# Mutating a nanobody against a bacterial helix-turn-helix protein

Our target is a bacterial helix-turn-helix domain-containing protein: MTTLKVGIADPEEMKARTMRIARGEEKAKAGDPKVWFASTESFARILSAPNREMLRIIAEQAPDSLDELAALTDRAKSNLSRTLKTMTGYGLIRMERDGRKLAPKLIHDRVVLELALNGRRQPSRRKETDHE

Our starting nanobody, numbered sequentially along its chain: QVQLVESGGGLVQAGGSLRLSCTASGRINLNYAMAWFRQAPGKEREFLATVILGFGSTYYMDSVKGRFTISRDKGKNTVYLQMDSLKPEDTAVYYCTAAHLSARRFEYWGQGTQVTVSS

Every structure and change in binding here is a computer prediction, not a laboratory measurement.

## Trial 1: N to F at position 29

With this mutation, predicted recognition of the target is improved over the starting design. N29, in CDR1, rests against target G89, and the larger ring also reaches target K85. The extra surface may explain the gain, although neighbouring hydrogen bonds shift too: binder N31 gains one to the backbone of target W36, while binder L30 loses one to target G89. This becomes our working design.

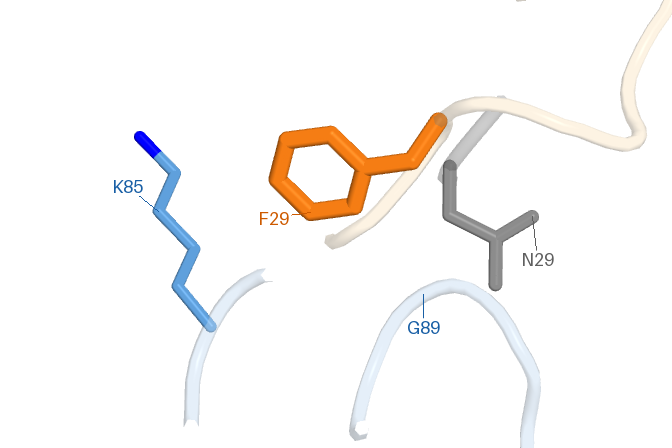
N to F at position 29 near target K85 and G89, with the old side chain gray, the new orange and target residues blue. Each close-up shows one of several predicted models, with close polar atoms joined by dashes; the text follows the consensus of the predictions, so the two can differ.

## Trial 2: T to M at position 50

The predicted interaction with the target suffers badly. T50, in CDR2, only grazes target T18, yet with methionine no reliable complex emerges. Perhaps a long side chain has too little room beside this helix. We keep threonine.

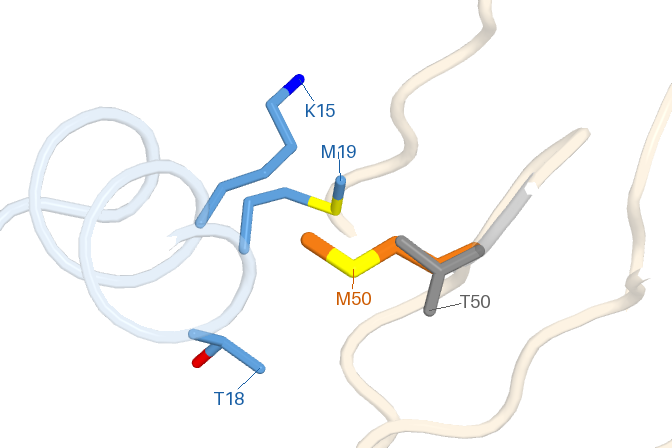
T to M at position 50, with target K15, T18 and M19.

## Trial 3: Y to W at position 59, S to W at 102, R to F at 105

These mutations greatly weaken predicted binding. Beforehand, Y59 meets target M19, S102 lies against target K34 and W36, and R105 brushes target I21. The variant cannot be placed with confidence. Crowding is plausible, but we cannot blame any one ring, and we keep none.

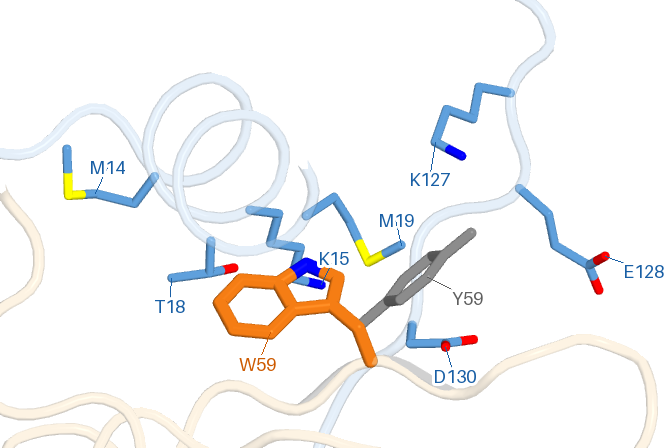
Y to W at position 59, overlaid on the earlier pose near target M14, K15, T18 and M19.

## Trial 4: Y to G at position 59

This variant's modelled engagement with the target likely fades. The CDR2 tyrosine leans on target M19, whereas glycine hardly reaches target K15 or M19. New contacts elsewhere apparently fail to compensate in this setting, so we keep the working design.

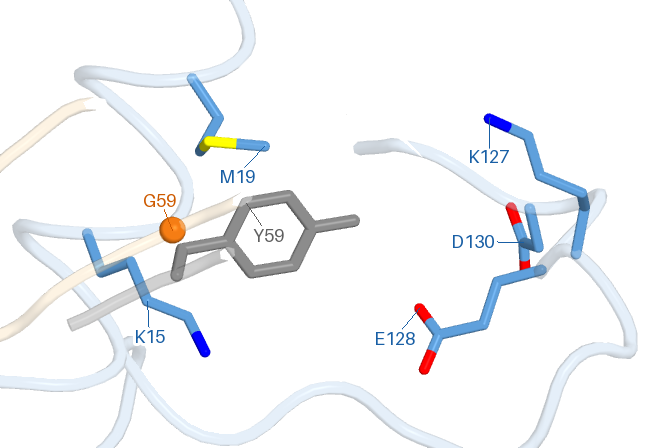
Y to G at position 59, with target K15 and M19.

## Trial 5: F to S at position 55

The binder with serine is predicted to underperform the working design by far. F55, in CDR2, spans target A9, M14, W36, F37 and A38. A small polar side chain probably cannot cover this hydrophobic patch, and no convincing bound arrangement appears. We discard it.

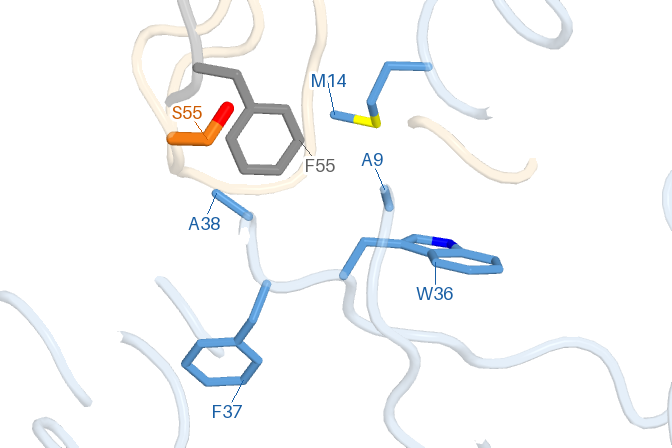
F to S at position 55, with target A9, M14, W36, F37 and A38.

## Trial 6: F to M at position 55

Predicted binding after this mutation is weaker. Methionine still touches target A9, M14 and A38, but loses the target's aromatic W36 and F37. That suggests greasiness alone is not enough and a ring matters here. Phenylalanine stays.

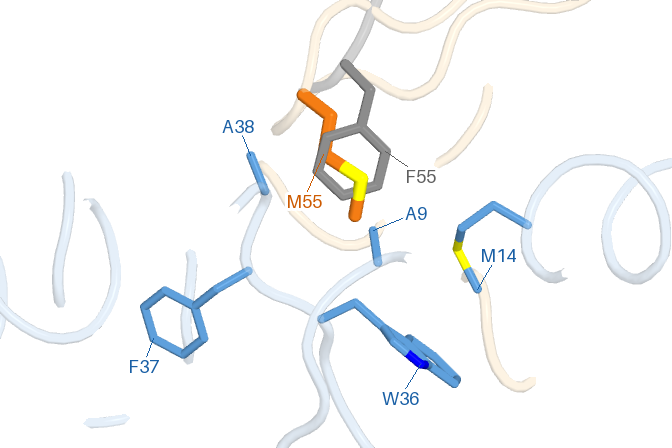
F to M at position 55, with target A9, M14, W36, F37 and A38.

## Trial 7: F to Y at position 55

In this variant, predicted recognition is about equal to that of the working design. Tyrosine hydrogen-bonds to the backbone of target A9 and F37 and reaches target P11, but leaves target W36. Binder N31 also loses its hydrogen bond to that tryptophan. Gains and losses may cancel, and we stay with phenylalanine.

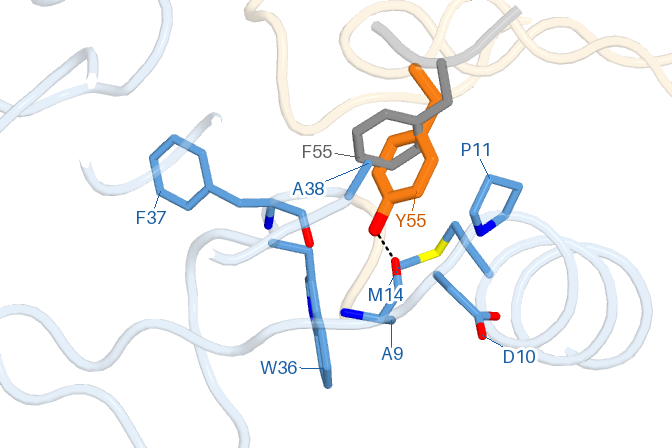
F to Y at position 55, with target A9, P11, W36 and F37.

## Trial 8: F to E at position 29

The modelled interaction is essentially unaffected. Glutamate keeps the contact with target G89 and gives up the one with target K85, forming no salt bridge despite the opposite charges. So a ring seems dispensable here, though we have no reason to replace it.

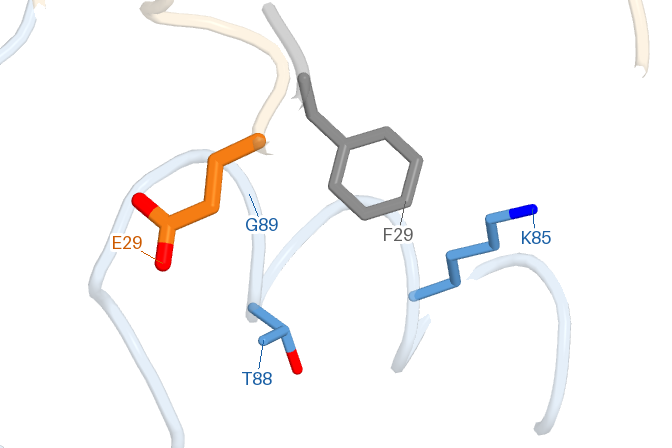
F to E at position 29, with target K85, T88 and G89.

## Trial 9: L to V at position 30

This mutation improves predicted binding. L30, in CDR1, only skims target T86 and Y90, while valine settles against Y90, and binder F29 picks up target T88. The shorter, branched side chain may let the loop sit better on this helix. Valine joins the working design.

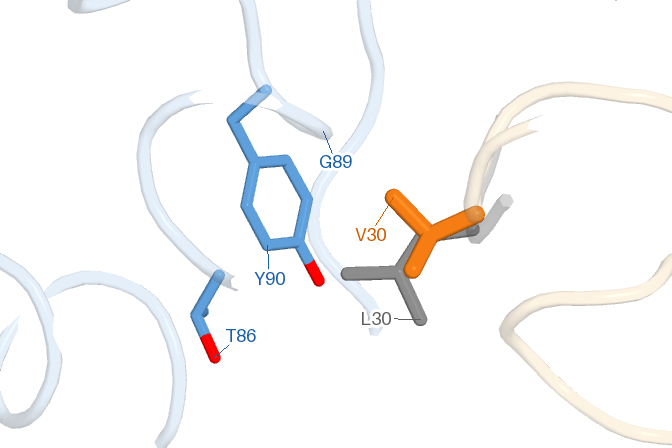
L to V at position 30, with target T86, G89 and Y90.

## Trial 10: F to L at position 29

This variant's computed engagement likely remains steady. Phenylalanine touches target T88 and G89, and leucine touches only G89. Again, a second contact from this position appears optional. We carry on with F29.

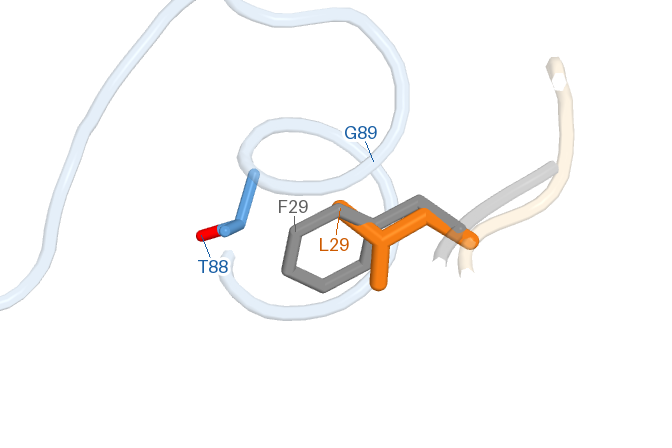
F to L at position 29, with target T88 and G89.

## Trial 11: N to I at position 31, L to E at 101, S to V at 102

This binder is predicted to fall far short of the working design. The original residues line the target's strand: N31 touches target V35 and hydrogen-bonds to the backbone of W36, L101 rests on target W36, and S102 meets target K34. The variant has no dependable placement. Losing an amide or putting charge against tryptophan could each be costly, but we cannot separate the mutations, and we drop all three.

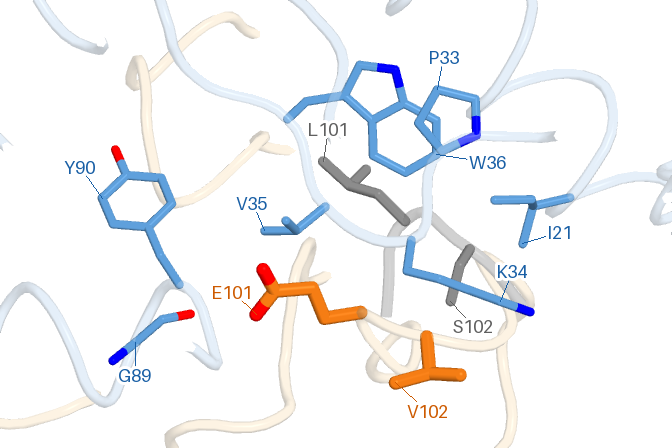
S to V at position 102 and L to E at 101, overlaid on the earlier pose near target K34, V35 and W36.

## Trial 12: I to P at position 52

Predicted binding after this mutation is much weaker. I52, in CDR2, bridges target M14 and T18, while proline holds only T18. Binder N31 and L101 also let go of target W36, so proline's constrained backbone may disturb the wider fit. We reject it.

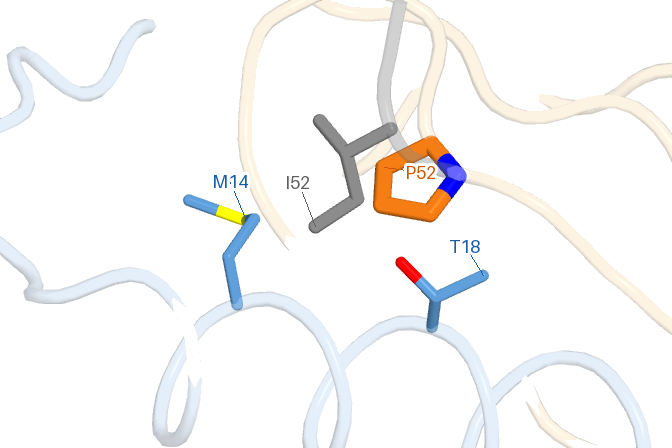
I to P at position 52, with target M14 and T18.

## Trial 13: F to R at position 55

With arginine, predicted recognition is far poorer than in the working design. Phenylalanine sits against target A9, W36, F37 and A38, whereas the variant finds no trustworthy pose. This nonpolar patch probably offers little to offset burying a charge. We keep F55.

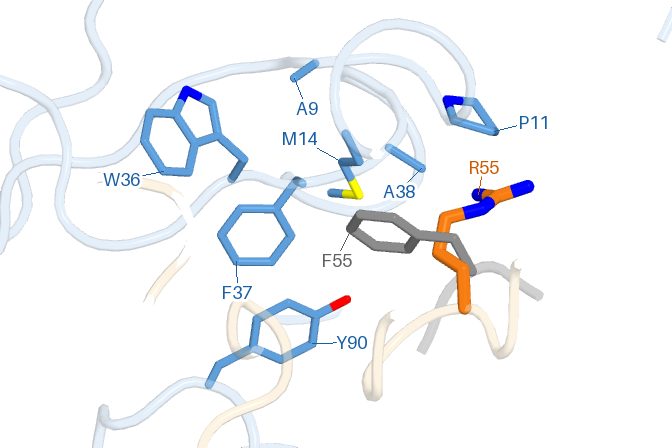
F to R at position 55, with target A9, W36, F37 and A38.

## Trial 14: V to I at position 30, I to V at 52, Y to G at 59

The predicted interaction benefits. I30 keeps target Y90 and adds T86, and V52 preserves the contacts with target M14 and T18. G59 surrenders tyrosine's packing on target M14 and K15 and its hydrogen bond to the backbone of target P11, but binder S57 now bonds to that backbone.

Remember that glycine alone fares worse in trial 4. Its new neighbours may make the difference, although no single mutation can take the credit. All three enter the working design.

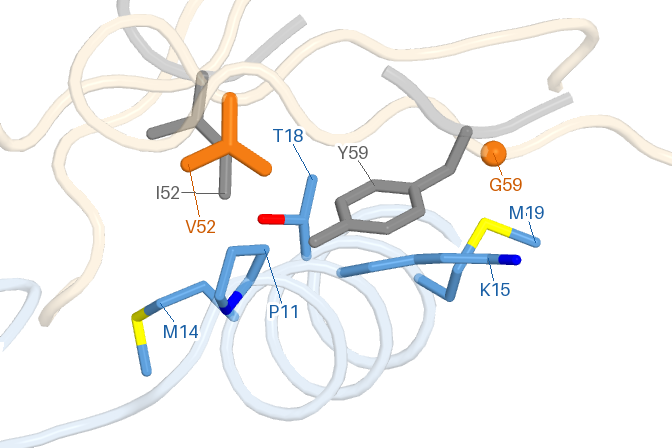
Y to G at position 59 and I to V at 52, with target P11, M14, K15, T18 and M19.

## Trial 15: F to H at position 29, T to F at 50, R to F at 104

These mutations sharply weaken predicted binding. H29 loses target K85 but hydrogen-bonds to the backbone of target G89. F50 spreads beyond target T18 to K15 and M19, and F104, in CDR3, trades target A28 for I21. Meanwhile, binder A33 and F37 lose target T18 and A22, respectively. Bulk at position 50 may displace the binder, echoing trial 2, but that is not isolated here. We keep none.

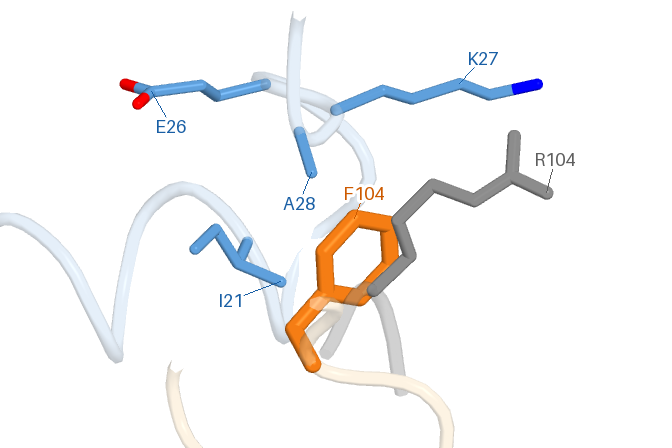
R to F at position 104, with target I21, E26, K27 and A28.

## Trial 16: V to L at position 52

The variant's modelled engagement likely fades. Leucine keeps target M14 and T18 and adds K15, but binder A33 and T50 both come off target T18. Valine and isoleucine branch next to the backbone, a shape that may fit better here. Valine stays.

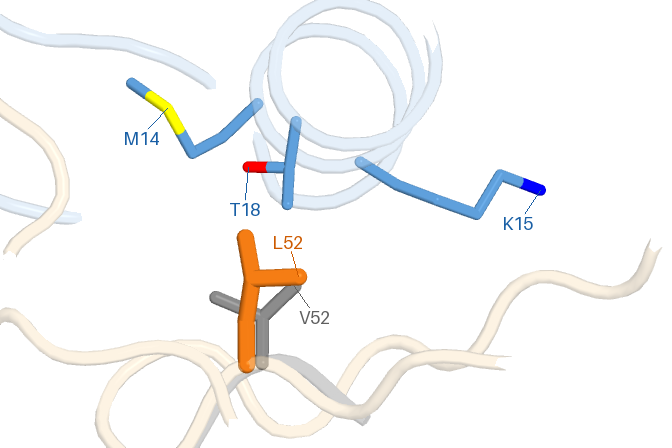
V to L at position 52, with target M14, K15 and T18.

## Trial 17: I to V at position 30, F to W at 55, R to H at 104

This binder is predicted to roughly match the working design. V30 retains target Y90 but loses T86. W55 keeps phenylalanine's contacts and adds a hydrogen bond to the backbone of target A9, while H104 touches target K27 instead of A28. Another aromatic residue thus seems tolerated at 55, at least in this combination. We leave the working design unchanged.

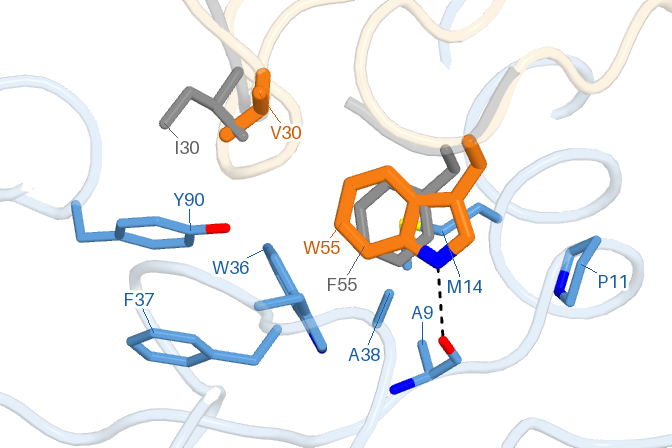
F to W at position 55 and I to V at 30, with target A9, W36, F37 and Y90.

## Trial 18: S to E at position 57, A to I at 103, F to L at 106

Predicted binding after these mutations is much weaker. Beforehand, S57 hydrogen-bonds to target P11, A103 lightly brushes target I21 and E26, and F106 covers target T18, I21 and A22. With no reliable structure for the variant, contacts cannot tell us which mutation hurts. We discard all three.

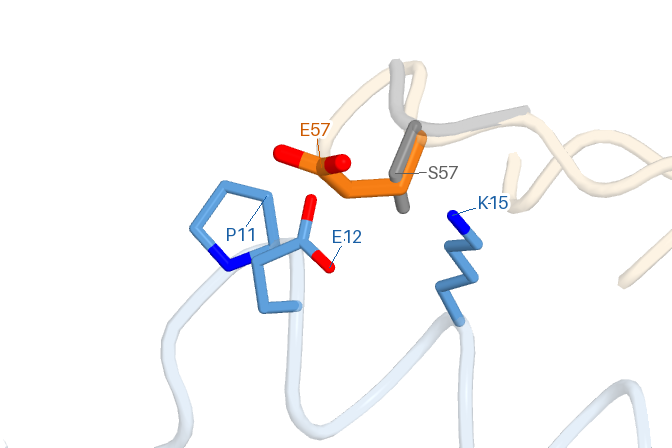
S to E at position 57, overlaid on the earlier pose near target P11, E12 and K15.

## The final design and what this target wants

The best design comes from trial 14, and its predicted binding is far better than at the start. It carries N to F at position 29, L to I at 30, I to V at 52 and Y to G at 59.

Its sequence is: QVQLVESGGGLVQAGGSLRLSCTASGRIFINYAMAWFRQAPGKEREFLATVVLGFGSTGYMDSVKGRFTISRDKGKNTVYLQMDSLKPEDTAVYYCTAAHLSARRFEYWGQGTQVTVSS

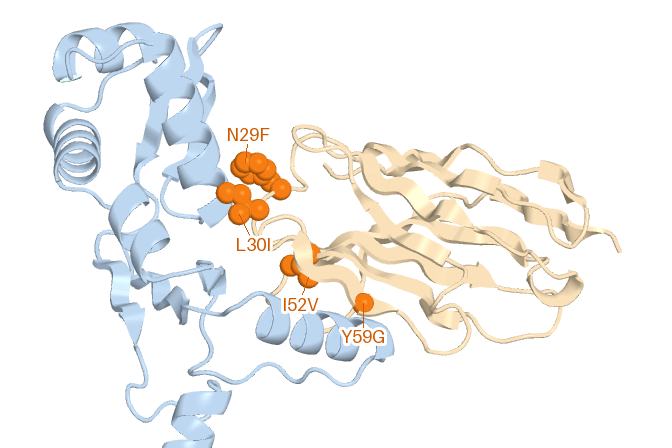
The final complex, with the target pale blue, the binder pale orange and side chains that differ from the start as orange spheres.

The predictions favor an aromatic residue at binder position 55, against the target's hydrophobic patch around M14, W36, F37 and A38. They favor valine or isoleucine at 30, against target Y90, and at 52, against target M14 and T18. Position 29 is more forgiving, with phenylalanine, leucine and glutamate faring similarly.

The favored designs also keep binder N31, L101 and S102 along the target's strand, and binder T50, F106 and framework F37 and F47 against the target helix running through T18 and A22. Apart from T50, none of these is tested alone.

As for what to avoid, the predictions argue against serine, arginine or methionine at 55, proline or leucine at 52, and bulk at 50. Glycine at 59 depends on context: it is disfavored alone, yet belongs to the best combination, where binder S57 supplies the hydrogen bond to target P11.